A histidine on a β-strand, flanked by loops that offer their backbone for hydrogen bonding, marks the site considered here on 2-C-methyl-D-erythritol 4-phosphate cytidylyltransferase from the Bacteroidota/Chlorobiota group. The binder is a 114-residue nanobody, numbered sequentially rather than by an antibody scheme. Every structure and every effect on binding described here is computed, not measured.

Target sequence: MAVLIPAAGGGRRLGGRPKQFRALGEHPVLVQVLLSFERHPAVGHAVVAAPESRVTDVTDRLQAEGLSVLTAVVGGGADRQSSVQHALRAVPDPVNTVLVHDAARPFVAAAQVQAVVQAVRTGGAASLVVPVADTLRRGDADRLGETVSRDGLYRMQTPQGFRREWLEHAHRRASAEDLAATDDVALVQHLDHDVAPVPGSRRNFKITTPDDWALAQALWPTWRDAPERFDLSSSASS

Starting nanobody: DVQLQESGGGLVQAGGSLRLSCAASGSTSRIFTMGWWRQAPGKEREFVARITTTGIPNLADSVKGRFTISIDSAENTLALQMNRLKPEDTAVYYCFAIKDRSYWGQGTQVTVSS

Predicted structure:
Amino acid sequence: MAVLIPAAGGGRRLGGRPKQFRALGEHPVLVQVLLSFERHPAVGHAVVAAPESRVTDVTDRLQAEGLSVLTAVVGGGADRQSSVQHALRAVPDPVNTVLVHDAARPFVAAAQVQAVVQAVRTGGAASLVVPVADTLRRGDADRLGETVSRDGLYRMQTPQGFRREWLEHAHRRASAEDLAATDDVALVQHLDHDVAPVPGSRRNFKITTPDDWALAQALWPTWRDAPERFDLSSSASS
Amino acid sequence: DVQLQESGGGLVQAGGSLRLSCAASGSTSRIFTMGWWRQAPGKEREFVARITTTGIPNLADSVKGRFTISIDSAENTLALQMNRLKPEDTAVYYCFAIKDRSYWGQGTQVTVSS
Repeated sequence: MAVLIPAAGGGRRLGGRPKQFRALGEHPVLVQVLLSFERHPAVGHAVVAAPESRVTDVTDRLQAEGLSVLTAVVGGGADRQSSVQHALRAVPDPVNTVLVHDAARPFVAAAQVQAVVQAVRTGGAASLVVPVADTLRRGDADRLGETVSRDGLYRMQTPQGFRREWLEHAHRRASAEDLAATDDVALVQHLDHDVAPVPGSRRNFKITTPDDWALAQALWPTWRDAPERFDLSSSASS
Repeated sequence: DVQLQESGGGLVQAGGSLRLSCAASGSTSRIFTMGWWRQAPGKEREFVARITTTGIPNLADSVKGRFTISIDSAENTLALQMNRLKPEDTAVYYCFAIKDRSYWGQGTQVTVSS
């Protein structure tokens, strides 16, 4: 299958550069993400959507890493949704299944990727999820309101996996209806396809804030050598 | 706006060799990857090999050690050297290129006889 990595988003920069290009250990975060898929036996192709103005620079930077999984670097769109659509066009036509994975989630375990792959083979669509741990409460800028039940609520993660034809149809429908969503699960659900929940990990957080970056740096020495990073069987013992 | 033309297919005995070529023309700037897929009769297309324009190859496990892929970036010409051919390598071989989307050639027949 192919993995699509939207890396053109309007997220805030960290230290004067986009967070996906900042170093985590010996490589940029984007490269650490790509290594998780380079080493994964189910993933044969990776497509990165970079900012249009950065396609040449990102291409040169990623090719210097020697990644055999990397199939294309394409220009992204105005948002994450359009960047996924652009990356999807560059997937070789015979590839029938795709993953979408955030460029700022370097701590994905190999067995969790495999669990998404298997769930896509069974039911056509799946996503990593984690249960909500904190109390949820409504409110506005001035006052806290009522507690919201956490029962049946998930925090969404990536990878999210789909039959290719479902994701292509979902993006065509969204474009035709001028529909915007924050992830691909919502687009595929708009076609009345079920999406299976697959257990993720709180470790698989998206690096968004300076605090997230500090956590990522603190976690990296442990993650670098963790069996679950690349080993398909190790997450069952962890 | 990218046109691909394969050449070098044919009939060969098992254990033999063939060299496939693919020439890209049209809007060939910014091609990232070129490569080969194959389709045997009654089967789905199967990935064979690809190479980036800077020379980073990827080969399917079924052909590793037997096939070599190379690219002349100045001429946008792709080559696939196929050694120790087996009857199961019999297929139509399609050249492909990736820029903003995938582009495909018409295919060239490779037949490996026992």

In the starting design, the initial running best, Arg50 of CDR2 hydrogen-bonds to that histidine, target His45, as well as to Thr71 and the backbone of Gly44, Ser68 and Val69. Phe32 of CDR1 rests against target Thr59, Gln63 and Leu70 through Val73. CDR3 and nearby framework residues cover target Arg89 through Val95.

With Arg30Leu in CDR1, the modelled interface deteriorates. Neither side chain holds a steady contact with the target. Binder Ile98 loses its packing against target Ala90, but the contacts offer no direct explanation.

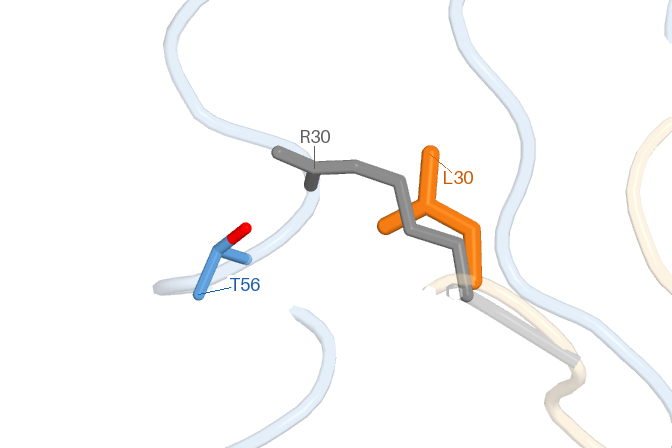
Arg30Leu is shown near target Thr56, with the old side chain gray, the new one orange and target residues blue. Throughout, dashed lines are the polar contacts of just the one model drawn; the description keeps to bonds found in a majority of the models.

Arg30Lys + Thr52Leu + Ile56Asn makes the modelled interface deteriorate sharply. Lys30 forms no steady contact. In CDR2, Leu52 presses on target Gln63 and Leu70, which threonine only grazes, while Asn56 trades packing against Gln63 and Gly66 for a hydrogen bond to the Gln63 backbone. Binder Phe32 loses Gln63, so crowding there is possible, though no single replacement can be blamed.

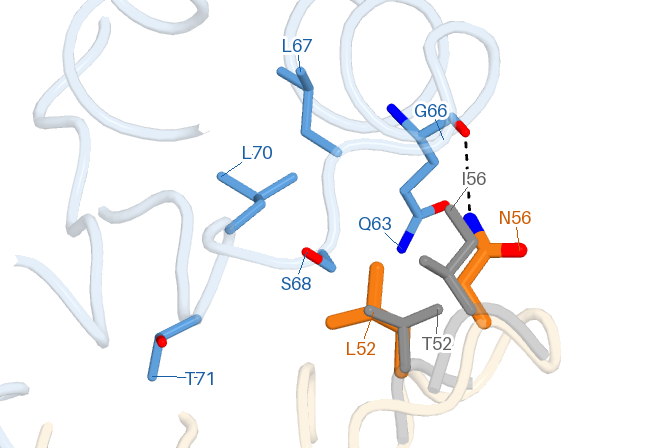
Ile56Asn and Thr52Leu are shown with target Gln63, Gly66, Leu67, Ser68, Leu70 and Thr71.

Under Phe32Val + Arg50Tyr + Thr54Ser, the modelled interface deteriorates severely. The nanobody cannot be placed reliably, so its new contacts are unknown. Removing both the broad ring of Phe32 and the hydrogen-bonding guanidinium of Arg50 is a plausible cause.

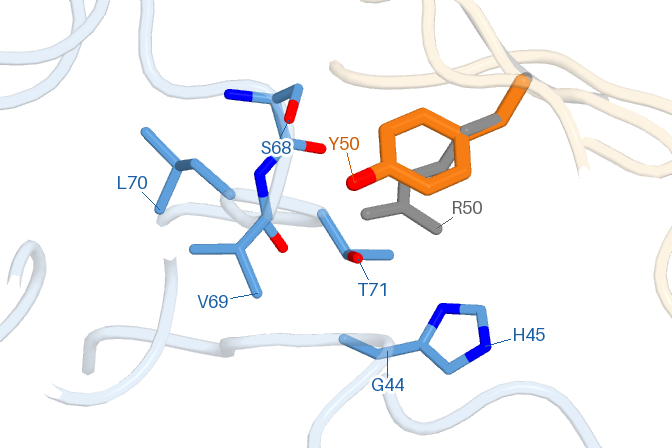
Arg50Tyr, laid onto the earlier design's pose, is shown with target Gly44, His45 and Ser68 through Thr71.

The variant Arg50Gln + Thr54Asp + Arg101Met brings a large deterioration of the modelled interface. Gln50 still bonds to target His45 and Thr71 but loses the backbone of Gly44, Ser68 and Val69, probably because it is shorter and has fewer donors. Asp54 touches target Gln63 without threonine's hydrogen bond, and Met101 in CDR3 keeps the packing against target Arg89. Binder Ile56 also loses target Gln63, and binder Ile98 loses Pro92.

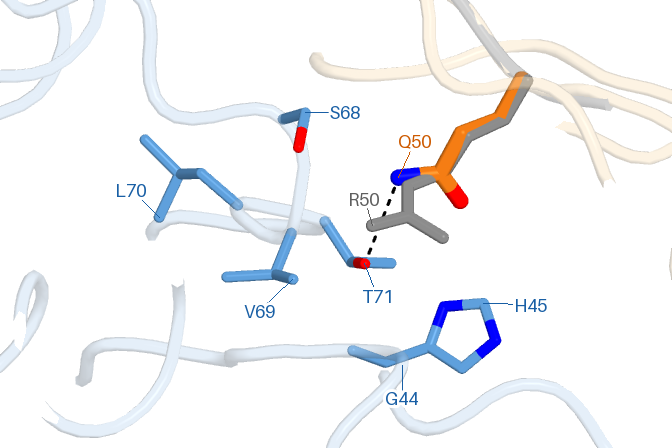
Arg50Gln is shown with target Gly44, His45 and Ser68 through Thr71.

For Arg50His + Ile98Leu + Lys99Tyr, the modelled interface deteriorates greatly, and no dependable placement emerges. Histidine probably cannot span the backbone sites that arginine reaches. However, the variant also reshapes the side chain lying on target Ala90 and Pro92 and puts a ring near target Val74, so the causes are entangled.

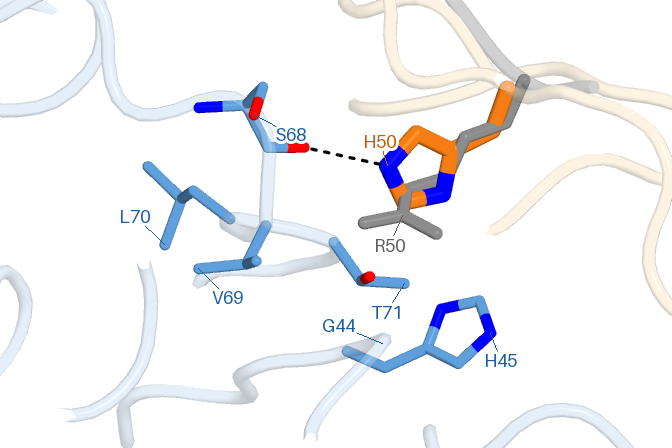
Arg50His is shown with target Gly44, His45 and Ser68 through Thr71.

Ser102Asn in CDR3 improves the modelled interface and joins the running best. Serine hydrogen-bonds only to target Asp93. Asparagine keeps that bond, adds bonds to the backbone of Arg89, Val91 and Asp93, and lies against Pro92 and Asp93. Its longer amide, both donor and acceptor, seems well matched to this loop. Binder Phe96 meanwhile takes over from Trp104 in touching target Pro92.

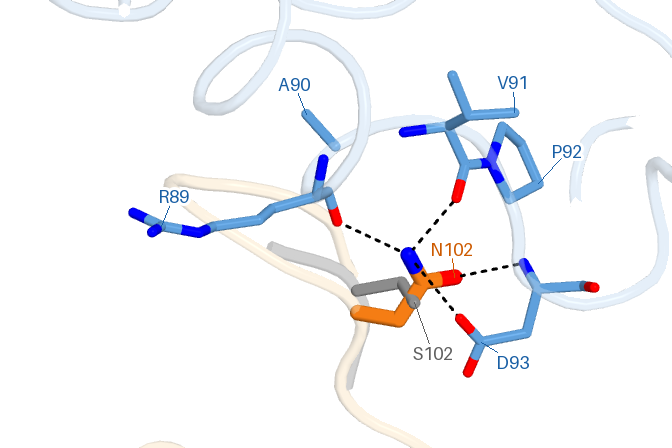
Ser102Asn is shown with target Arg89 through Asp93.

After Ile56Leu + Asp100Leu, the modelled interface deteriorates steeply, and the binder's position becomes uncertain. In the running best, Ile56 sits against target Gln63 and Gly66, while Asp100 only skims target His86, Arg89 and Ala90. Altered branching at position 56 or the loss of a negative charge near Arg89 could be responsible.

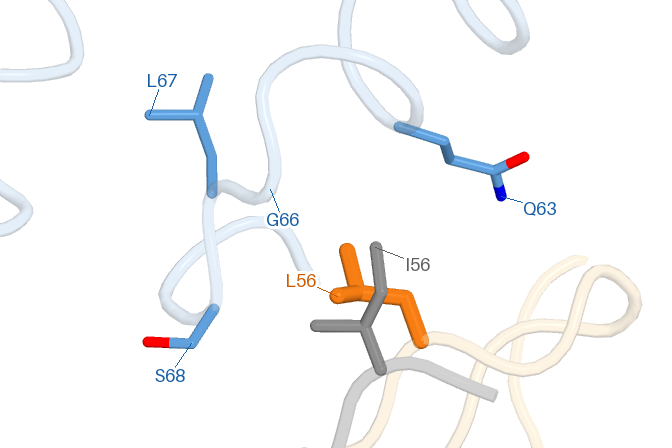
Ile56Leu is shown with target Gln63, Gly66, Leu67 and Ser68.

Phe96Met + Arg101Val leaves the modelled interface about the same and is not carried forward. Methionine preserves the contact with target Pro92, whereas the short Val101 largely withdraws from target Arg89. Binder Trp37 exchanges target Val95 for His45, and binder Asn102 loses its bond to the Asp93 side chain. Neither the ring at 96 nor the charge at 101 appears essential.

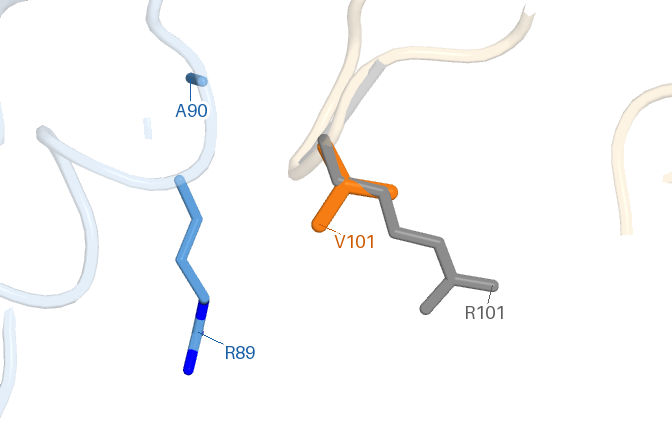
Arg101Val is shown with target Arg89 and Ala90.

With Thr54Ser + Asn58Arg in CDR2, the modelled interface improves, and both replacements enter the running best. Ser54 stays against target Gln63 but gives up the hydrogen bond. Where Asn58 reaches only target Ser68, arginine forms a salt bridge with Glu38, bonds to Ser68 and the Val43 backbone, and lies along Gly44, Ser68 and Val69. Binder Ile56 shifts from target Gln63 to Ser68. Arginine's reach and charge are the likelier source of the gain, although they are not tested alone.

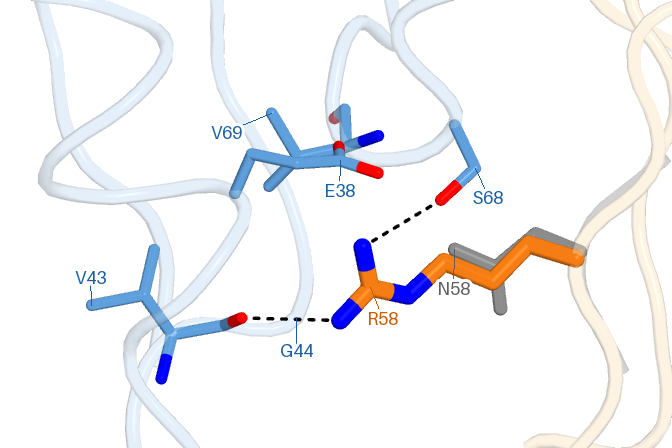
Asn58Arg is shown with target Glu38, Val43, Gly44, Ser68 and Val69.

Phe32Gly causes the modelled interface to deteriorate. Glycine merely brushes target Gln63, abandoning the ring's contacts with Thr59 and Leu70 through Val73. Binder Thr52 and Ser54 gain contacts with Gln63, but these apparently cannot make up for uncovering a largely nonpolar patch.

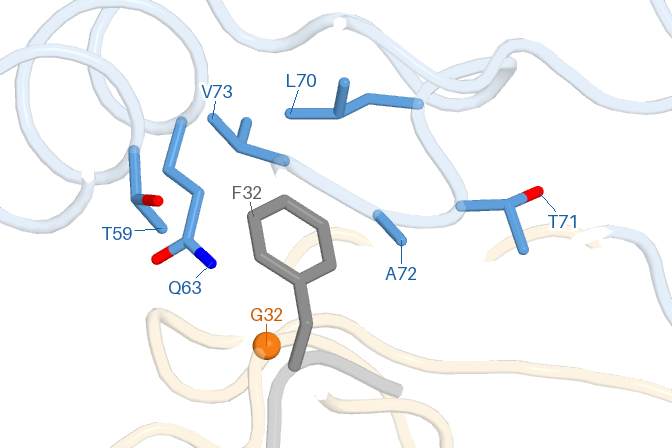
Phe32Gly is shown with target Thr59, Gln63 and Leu70 through Val73.

Ile56Val makes no appreciable difference to the modelled interface, and the running best keeps isoleucine. Both β-branched side chains rest on target Gly66 and Ser68, suggesting that isoleucine's extra carbon contributes little.

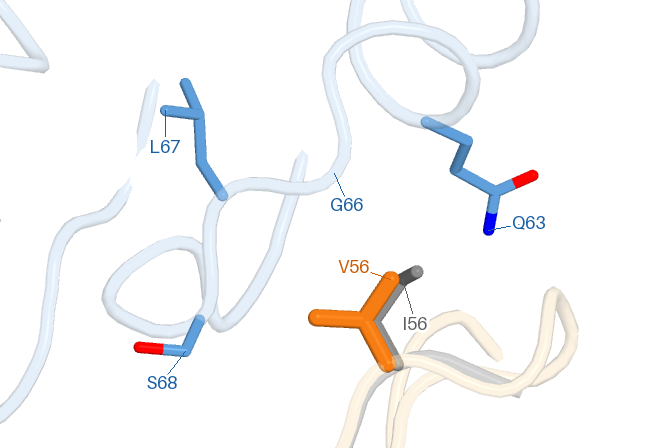
Ile56Val is shown with target Gln63, Gly66, Leu67 and Ser68.

On introducing Ile98Asp in CDR3, the modelled interface deteriorates drastically, leaving no trustworthy docked arrangement. Isoleucine lies against target Ala90 and Pro92. A carboxylate there would presumably have to shed water beside nonpolar side chains that offer nothing in return.

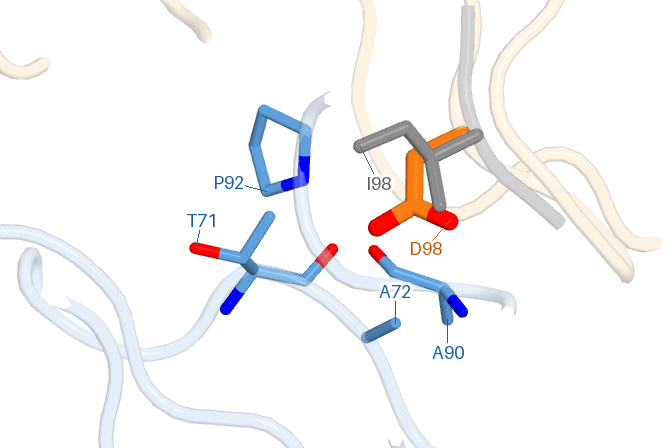
Ile98Asp, laid onto the earlier design's pose, is shown with target Thr71, Ala72, Ala90 and Pro92.

The variant Thr52Gln + Ile56Val + Phe96Ile improves the modelled interface and becomes the running best. Thr52 scarcely reaches the target, whereas the longer glutamine hydrogen-bonds to the backbone of target Leu67 and Leu70. Val56 keeps target Gly66 and Ser68, and position 96 only grazes target Pro92 before and after. Binder Arg50 loses its bond to target Thr71, and binder Arg58 loses its Gly44 packing and Ser68 bond. Since Ile56Val alone is neutral, Gln52 is a plausible source of the gain, but Ile96 may share in it.

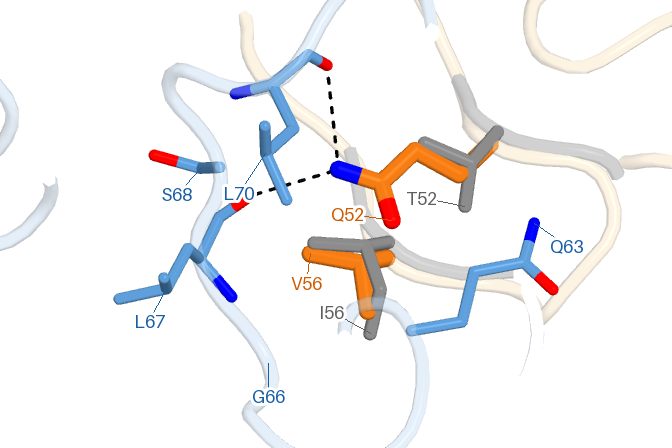
Ile56Val and Thr52Gln are shown with target Gln63, Gly66, Leu67, Ser68 and Leu70.

With Arg50Thr + Ser54Ile + Arg101His, the modelled interface deteriorates heavily. Thr50 holds no steady contact, forfeiting the bonds to target His45 and the backbone of Gly44, Ser68 and Val69. Ile54 still touches target Gln63, His101 settles against target Arg89, and binder Arg58 gains contacts with target Gly44 and Ser68. The lost Arg50 network is the most likely explanation.

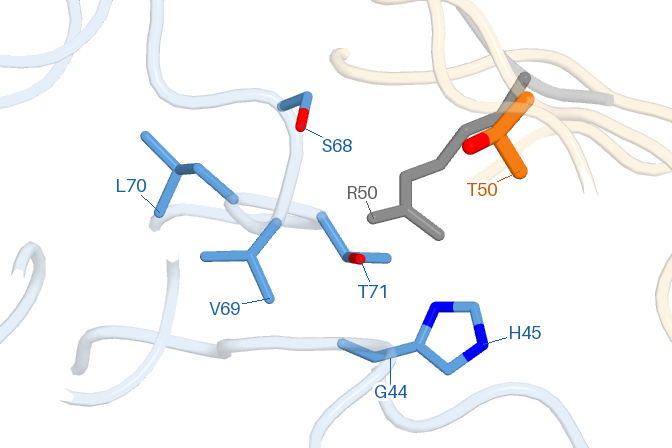
Arg50Thr is shown with target Gly44, His45 and Ser68 through Thr71.

Ile98Val leaves the modelled interface essentially unchanged and is not retained. Valine keeps target Ala90 and touches Thr71 instead of Pro92, which binder Ile96 now covers, amid other small shifts in packing. Set beside the aspartate result, this suggests that nonpolar character matters more here than exact size.

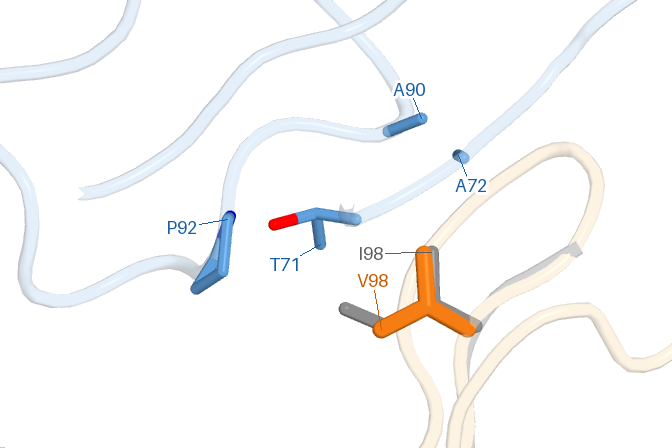
Ile98Val is shown with target Thr71, Ala72, Ala90 and Pro92.

Phe32Arg + Arg101Pro produces a severe deterioration of the modelled interface, with no reliable placement. Arginine brings a charge to the patch around target Leu70 and Val73 that the ring covers. Binder Arg101 only skims target Arg89 and Ala90, but proline could distort CDR3, so either replacement may contribute.

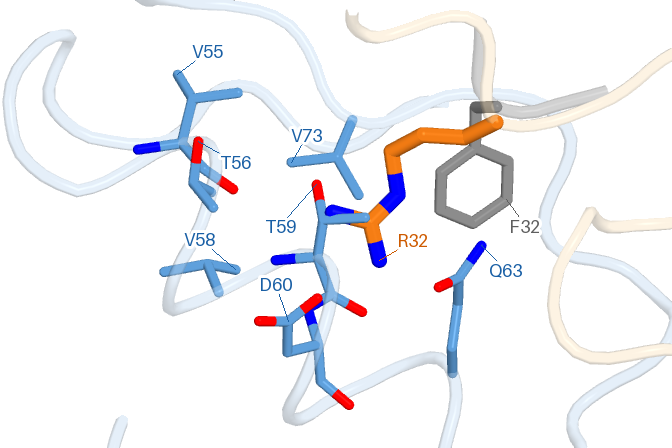
Phe32Arg, laid onto the earlier design's pose, is shown with target residues including Thr56, Thr59, Asp60, Gln63 and Val73.

The best design overall carries Thr52Gln + Thr54Ser + Ile56Val + Asn58Arg + Phe96Ile + Ser102Asn. Its interface is confidently modelled and greatly improved over the start.

Final nanobody: DVQLQESGGGLVQAGGSLRLSCAASGSTSRIFTMGWWRQAPGKEREFVARIQTSGVPRLADSVKGRFTISIDSAENTLALQMNRLKPEDTAVYYCIAIKDRNYWGQGTQVTVSS

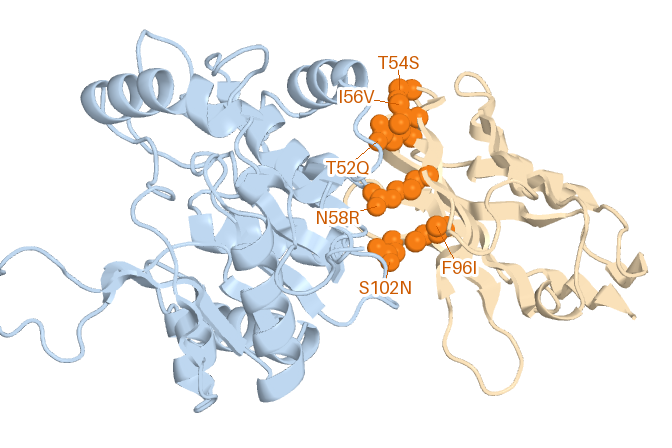
The final complex is shown with the target pale blue, the binder pale orange and the side chains that differ from the start as orange spheres.

Against this target, the predictions favor polar side chains long enough to reach exposed backbone. Binder Arg50 bonds to target His45 and the backbone of Gly44, Ser68 and Val69, binder Gln52 to the backbone of Leu67 and Leu70, and binder Asn102 to that of Val91 and Asp93. Arginine also appears to suit position 58, along target Ser68 and Val69, although its salt bridge to Glu38 is absent from the final model.

The predictions also favor nonpolar cover beside these bonds: phenylalanine at 32 over target Leu70 through Val73, and isoleucine or valine at 56 and 98. Framework Trp37 and Trp104, never varied, lie against the target loop around Pro94, while binder positions 96 and 101 tolerate some change. The clearest things to avoid are removing the ring at 32 and placing an acid at 98. Replacing Arg50 also looks costly, since every variant that does so is predicted to fare far worse, though always in company with other replacements.